Side-chain choices for a minibinder against a bacterial cytotoxin

The site on this bacterial cytotoxin poses a mixed chemical problem: leucines and tyrosines lie among arginines, lysines and glutamates, so a binder must cover oily surface while accommodating charges that are normally bathed in water. The binder here has 84 residues and meets the site with two helices. All structures and outcomes below come from prediction, and none has been measured.

Target sequence: MKYPGYKLRLPDDLAELIRTMHPDLKKKVKTSLQTILSDPNTGKSLRNELAGLYSFRVSRFRVIYRIASSKQIEIVAIGPRERIYEETYRLLKKELKQY

Starting binder: SAKERREELDRILDELDDIFFAVFSAFMRVFRRYIPNSSKELQDAAFSAFMNFLSSFNAFVRPLEKDLEETDELEKAEEAAAAQ

Modelled complex:
């Protein structure tokens, strides 16, 4: 039996974001990606409307990813916690029929 | 120690993320099932309730994140000084 191996899929815009980070944060983010790749279940499994996504905390930043059926780790977003919370606000706003 | 305080703040922030997503999920459940067919007053009140929660929650978490960043910088400075 071969070890299960995951391949990292990092969109070009996120790769560029990482390249331009302050060196200390960049090192933490790169280490976090290695941790996720070696143990994809280490992140927090999100529920309900966010089901299928995982969140890994890096300082005040979050790495949002999913585990694809083809043994791929897809990085969906990297950003500050408040940005992630703003997305949940937008989901609630979408559910409202206020107008 | 700076390291111990940083580790405690890390735990606290993880717990706060869990709390946020639990509250969000509860609001989404109510919003999806009941609010769209309710009165305008209830719709406005429900939206305002979540907005107030989000605003207050962010105001509570920001100082903790700032404390974590400062504690992390102190830990790094202590390690750099010891390495010299």
């Amino acid at each position: 039996m071969k070890y299960p191996g995951y391949k990292l899929r990092l969109p070009d815009d996120l790769a560029e974001l990482i390249r331009t980070m302050h060196p200390d944060l960049k090192k933490k983010v790169k280490t976090s990606l290695q941790t996720i790749l070696s143990d994809p279940n280490t992140g927090k499994s999100l529920r309900n409307e966010l089901a299928g996504l995982y969140s890994f905390r890096v300082s005040r930043f979050r790495v949002i990813y999913r585990i694809a059926s083809s043994k791929q780790i897809e990085i969906v977003a990297i950003g500050p916690r408040e940005r992630i919370y703003e997305e949940t606000y937008r989901l609630l706003k979408k559910e409202l029929k206020q107008y | 120690s700076a390291k111990e305080r940083r580790e405690e703040l890390d735990r606290i922030l993880d717990e706060l993320d869990d709390i946020f997503f639990a509250v969000f999920s509860a609001f989404m459940r109510v919003f999806r099932r009941y609010i769209p067919n309710s009165s305008k007053e209830l719709q406005d009140a429900a939206f305002s309730a979540f907005m107030n929660f989000l605003s207050s929650f962010n105001a509570f978490v920001r100082p903790l994140e700032k404390d974590l960043e400062e504690t992390d910088e102190l830990e790094k400075a202590e390690e750099a000084a010891a390495a010299q």

At the start, the binder's first helix lays Phe20, Phe21 and Phe24 across a patch that includes target Leu46, Leu50, Tyr85 and Leu92. Its second helix runs past target Tyr89 and Tyr85 toward Arg81 and Arg60. Every mutation is in the binder, and each variant is built on the best design so far and compared with it.

The first variant changes phenylalanine 24 to leucine and methionine 51 to aspartate, and predicted binding is stronger. Leu24 keeps the ring's contacts with target Thr88 and Leu92 but trades Leu50 and Leu91 for Tyr89. Asp51 only grazes that tyrosine, where Met51 rested. The smaller residues may fit better around it, though neither can be credited alone. Both are carried forward.

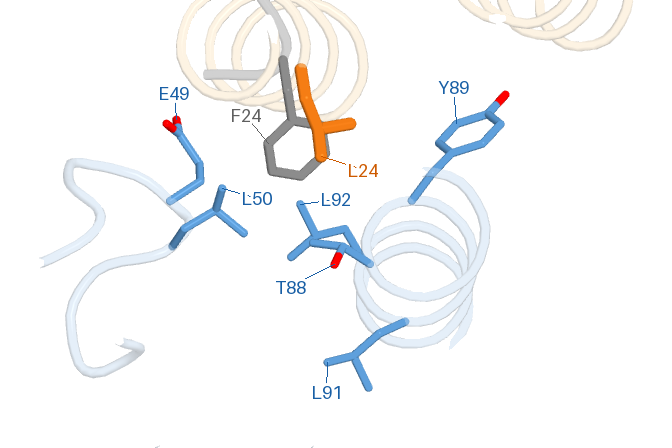
Phenylalanine 24 to leucine, with the old side chain gray, the new one orange, and target residues including Thr88, Tyr89 and Leu92 blue. Here and below, any dashes link polar atoms that lie close in one sampled model; the discussion ignores those that don't recur across predictions.

With phenylalanine 21 to isoleucine and arginine 62 to asparagine, predicted binding is far weaker. Phe21 spans target Leu46, Leu50 and Tyr85, whereas isoleucine reaches only Leu46. Binder position 62 also exchanges a salt bridge to target Glu82 for a hydrogen bond to Arg81. Both lost packing and lost charge pairing could contribute.

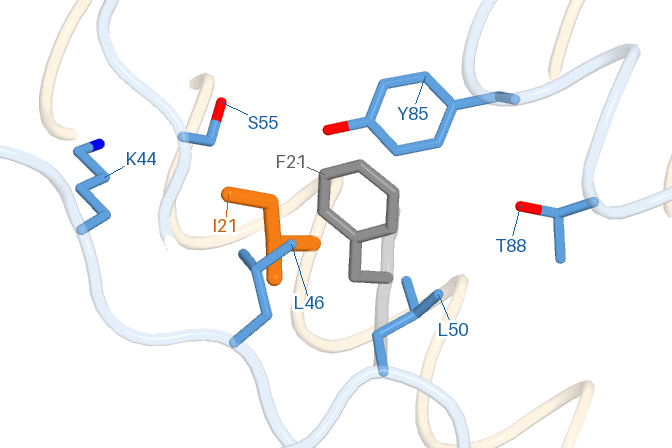
Phenylalanine 21 to isoleucine, near target Leu46, Leu50 and Tyr85.

Changing phenylalanine 20 to arginine and phenylalanine 57 to leucine gives a variant far inferior by the score. Both rings lie against target Tyr85, one from each helix. The variant cannot be placed reliably on the target, so its contacts are unknown, but a charge and a smaller side chain plausibly shelter that tyrosine poorly.

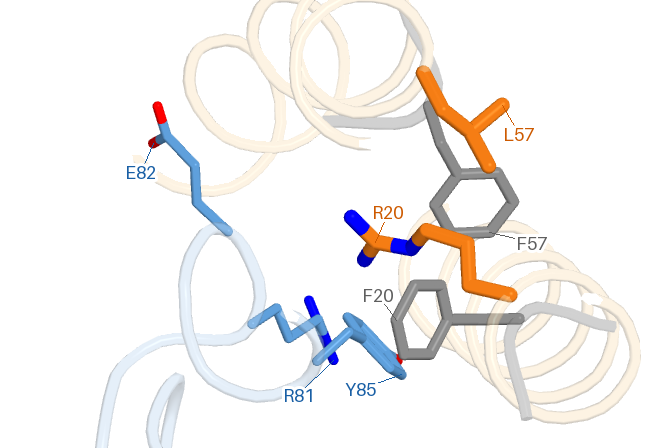
Phenylalanine 20 to arginine and phenylalanine 57 to leucine, with target Arg81, Glu82 and Tyr85.

Leucine 16 to arginine, paired with leucine 24 to tyrosine, makes predicted binding much weaker. Leu16 hardly meets target Tyr85, while Leu24 sits among Thr88, Tyr89 and Leu92. No dependable complex emerges. Phenylalanine fits at position 24 in the starting design, so tyrosine's hydroxyl or the new arginine is more suspect than the ring itself.

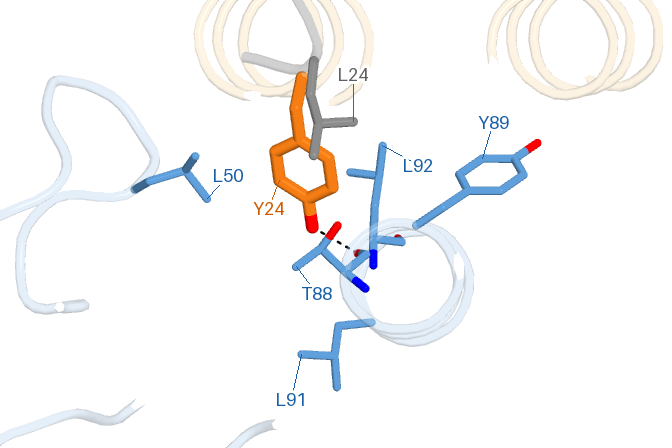
Leucine 24 to tyrosine, beside target Thr88, Tyr89 and Leu92.

The variant with leucine 24 to proline and leucine 54 to serine is far inferior by the score. Its placement is uncertain, but general chemistry suggests two causes. Proline lacks the backbone hydrogen that the first helix needs, and serine is probably too small and polar to replace Leu54 against target Tyr85 and Glu86.

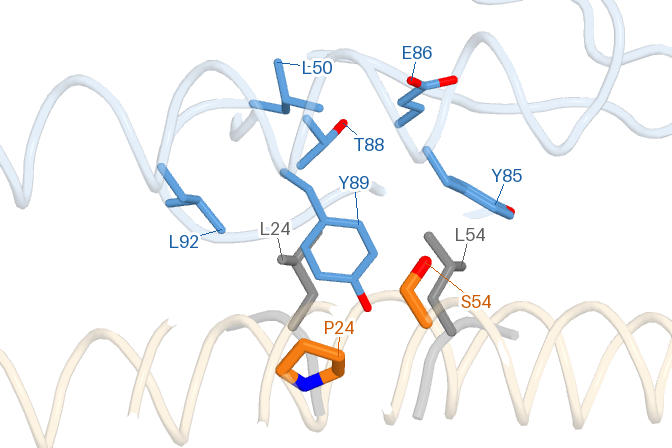
Leucine 24 to proline and leucine 54 to serine, with target Tyr85, Glu86, Tyr89 and Leu92.

Mutating phenylalanine 20 to methionine and arginine 29 to asparagine leaves predicted binding far weaker. The pair removes a ring from target Tyr85 and a salt-bridge partner from target Glu49. Either could matter, and the model offers no trustworthy arrangement from which to judge.

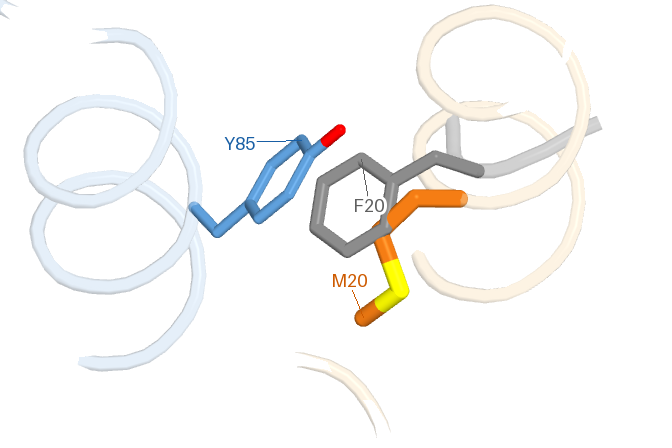
Phenylalanine 20 to methionine, next to target Tyr85.

Aspartate 51 to tyrosine, together with valine 61 to glutamate, leaves predicted binding about the same. Tyr51 lies against target Tyr85, and Glu61 forms salt bridges with target Arg62 and Arg81, where valine simply touched Arg81. However, the binder shifts, and its Asp17 and Phe20 let go of target Tyr85. Gains and losses seem to cancel, and the mutations are not kept.

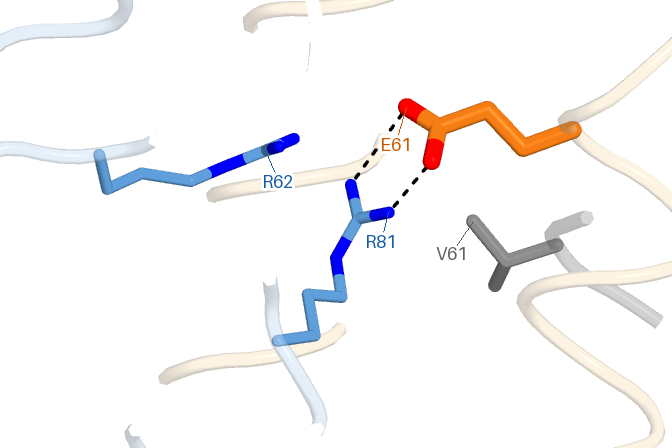
Valine 61 to glutamate, with target Arg62 and Arg81.

With aspartate 17 to lysine and phenylalanine 47 to methionine, the design is greatly inferior by the score. Asp17 pairs with target Arg62 and hydrogen-bonds to Tyr85, while Phe47 rests on target Tyr89 and Lys93. The new complex is too uncertain to read. A positive charge facing arginine is a likely culprit, though losing the ring may add to the cost.

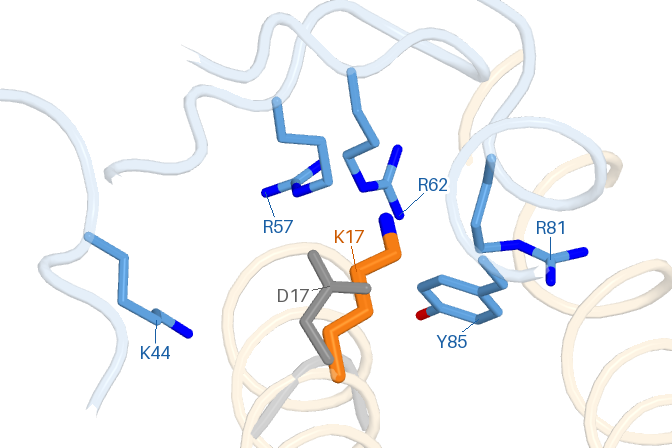
Aspartate 17 to lysine, laid onto the earlier design's pose, near target Arg57, Arg62, Arg81 and Tyr85.

Combining phenylalanine 20 to methionine with leucine 24 to glutamate gives much weaker predicted binding. Met20 still touches target Tyr85. Glu24 also meets that tyrosine and hydrogen-bonds to target Thr88, but gives up leucine's packing against Tyr89 and Leu92. A hydrogen bond probably cannot repay stripping water from a carboxylate, although methionine may share the blame.

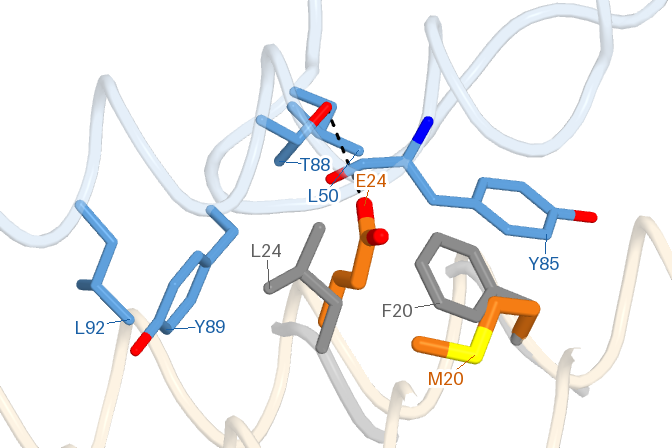
Leucine 24 to glutamate and phenylalanine 20 to methionine, with target Tyr85, Thr88, Tyr89 and Leu92.

Phenylalanine 20 to isoleucine plus phenylalanine 50 to valine comes out roughly level by the score. Ile20 stays on target Tyr85 and Val50 on target Tyr89, while binder Asp14 and Asp17 gain salt bridges to target Arg81. Neither ring appears indispensable, though the new charge pairs may mask a cost. The best design so far keeps both phenylalanines.

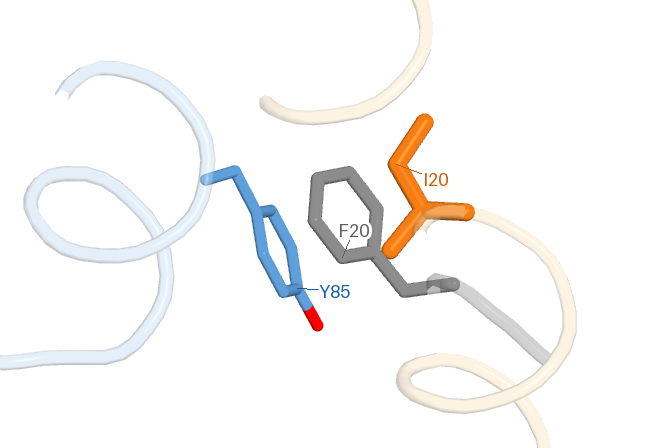
Phenylalanine 20 to isoleucine, next to target Tyr85.

After phenylalanine 21 to leucine and valine 61 to methionine, predicted binding is far weaker. Met61 preserves valine's contact with target Arg81, but Leu21 holds only target Leu46, losing Leu50 and Tyr85. Binder Leu24 also slips off target Tyr89 and Leu92. The same losses accompany isoleucine at position 21, suggesting that the ring helps seat this stretch of helix.

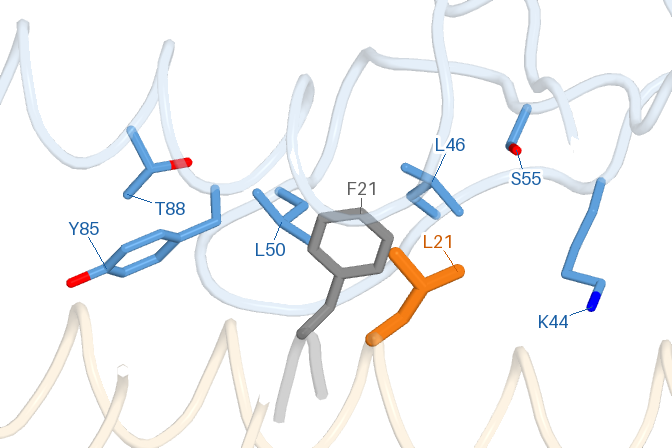
Phenylalanine 21 to leucine, near target Leu46, Leu50 and Tyr85.

Asparagine 37 to proline, with phenylalanine 47 to leucine, makes predicted binding far stronger. Leu47 retains the backbone hydrogen bond to target Tyr89 and the contact with Lys93, while trading packing against Tyr89 for Lys97. Position 37 has no lasting target contact either way, but proline may stiffen the loop between the helices. Binder Asp14 and Asp17 switch from target Arg57 and Arg62 to Arg81, although similar pairing brings no net gain in the Ile20 variant. The contacts do not fully explain so large an effect. Both mutations are carried forward.

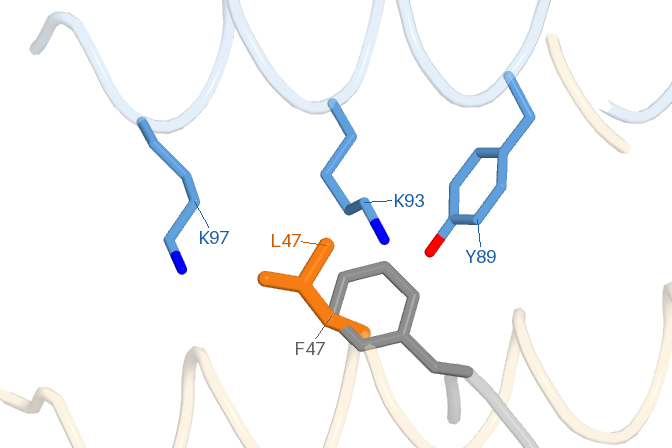
Phenylalanine 47 to leucine, with target Tyr89, Lys93 and Lys97.

Changing leucine 47 to valine and phenylalanine 50 to isoleucine yields a design far inferior by the score. Val47 touches target Lys93 but no longer Lys97, while Ile50 remains on target Tyr89. Since position 50 tolerates valine in an earlier variant, suspicion falls on the shorter reach at 47. Both new residues also branch close to the backbone, which may destabilize the helix.

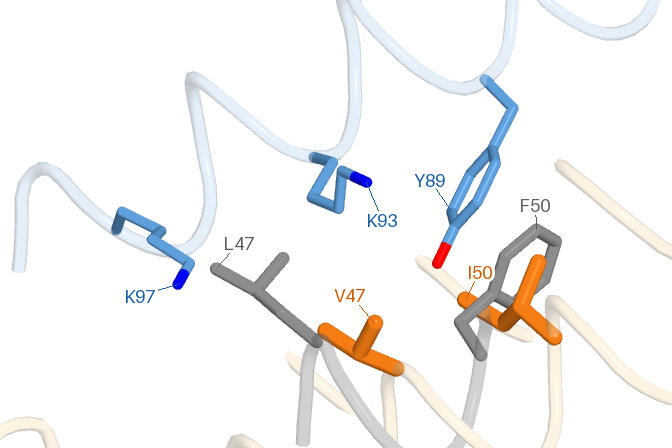
Leucine 47 to valine and phenylalanine 50 to isoleucine, with target Tyr89, Lys93 and Lys97.

The variant with asparagine 58 to isoleucine and aspartate 72 to glutamate is superior by the score. Ile58 lies against target Glu82, as asparagine did, and also reaches Glu86. Glu72 keeps the salt bridge to target Arg60 and now packs along it. Both may profit from the nonpolar stems of these charged side chains, and both join the best design so far.

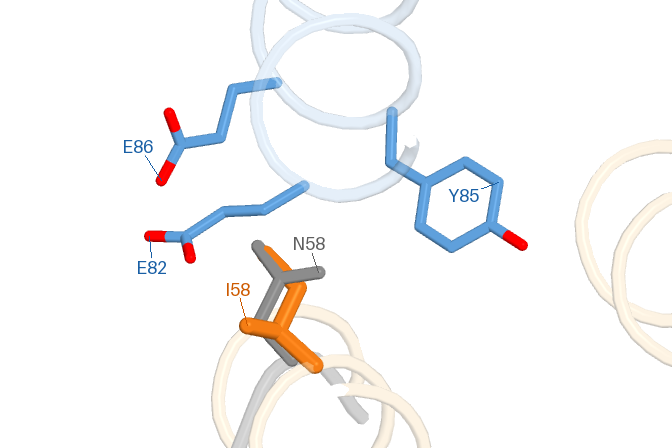
Asparagine 58 to isoleucine, near target Glu82, Tyr85 and Glu86.

With phenylalanine 31 to tyrosine and aspartate 51 to glutamate, predicted binding is essentially unchanged. Either ring at 31 rests on target Leu96. Glu51 keeps aspartate's hydrogen bond to target Tyr89, adding packing there and a salt bridge to Lys93. However, binder Leu24 and Leu47 lose contacts with that tyrosine, perhaps offsetting the gain. Neither mutation is retained.

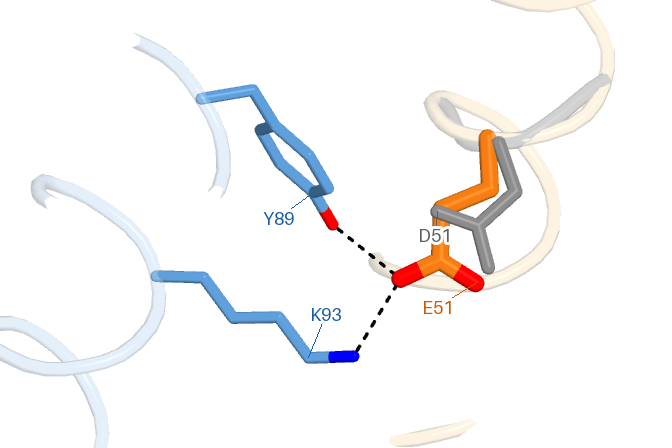
Aspartate 51 to glutamate, beside target Tyr89 and Lys93.

Serine 25 to glutamine and glutamate 69 to lysine together make predicted binding weaker. Ser25 hydrogen-bonds to the backbone and side chain of target Glu49, whereas glutamine merely leans on Asn48 and Leu50. Lys69 replaces a salt bridge to target Arg60 with a like charge close by. Both changes plausibly hurt.

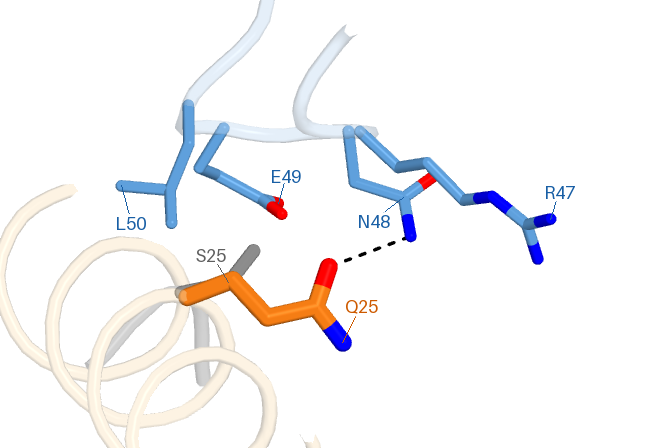
Serine 25 to glutamine, with target Arg47, Asn48, Glu49 and Leu50.

The best design overall carries Leu24, Pro37, Leu47, Asp51, Ile58 and Glu72. Its predicted binding is far stronger than that of the starting design, and its interface is modelled with confidence.

Final binder: SAKERREELDRILDELDDIFFAVLSAFMRVFRRYIPPSSKELQDAALSAFDNFLSSFIAFVRPLEKDLEETEELEKAEEAAAAQ

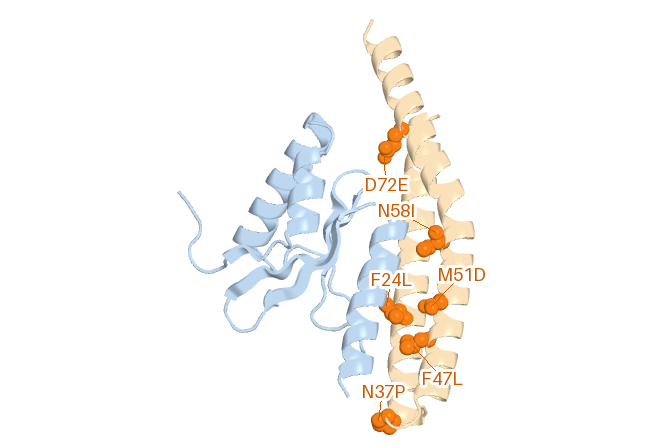
The whole final complex, with the target pale blue, the binder pale orange, and side chains that differ from the start as orange spheres.

The predictions favor a hydrophobic center with well-matched side-chain sizes, although paired mutations make each assignment an inference. Binder position 21 is best served by phenylalanine across target Leu46 and Leu50, and position 24 by leucine against target Tyr89 and Leu92. Nonpolar residues at binder positions 20, 50, 54 and 57 cover target Tyr85 and Tyr89, and not all need be aromatic. Binder Leu47 and Ile58 suit the target's lysine and glutamate stems, with Pro37 in the connecting loop.

Around that center, the predictions favor acidic residues at binder positions 14, 17, 65, 69 and 72 facing the target's arginines, and binder Ser25 and Arg29 facing target Glu49. They disfavor lysine opposite those arginines, charge in the hydrophobic center, proline within a contact helix, and side chains smaller than phenylalanine at 21 or leucine at 47. They also give little reward for a new salt bridge that comes at the expense of contacts with the target's tyrosines.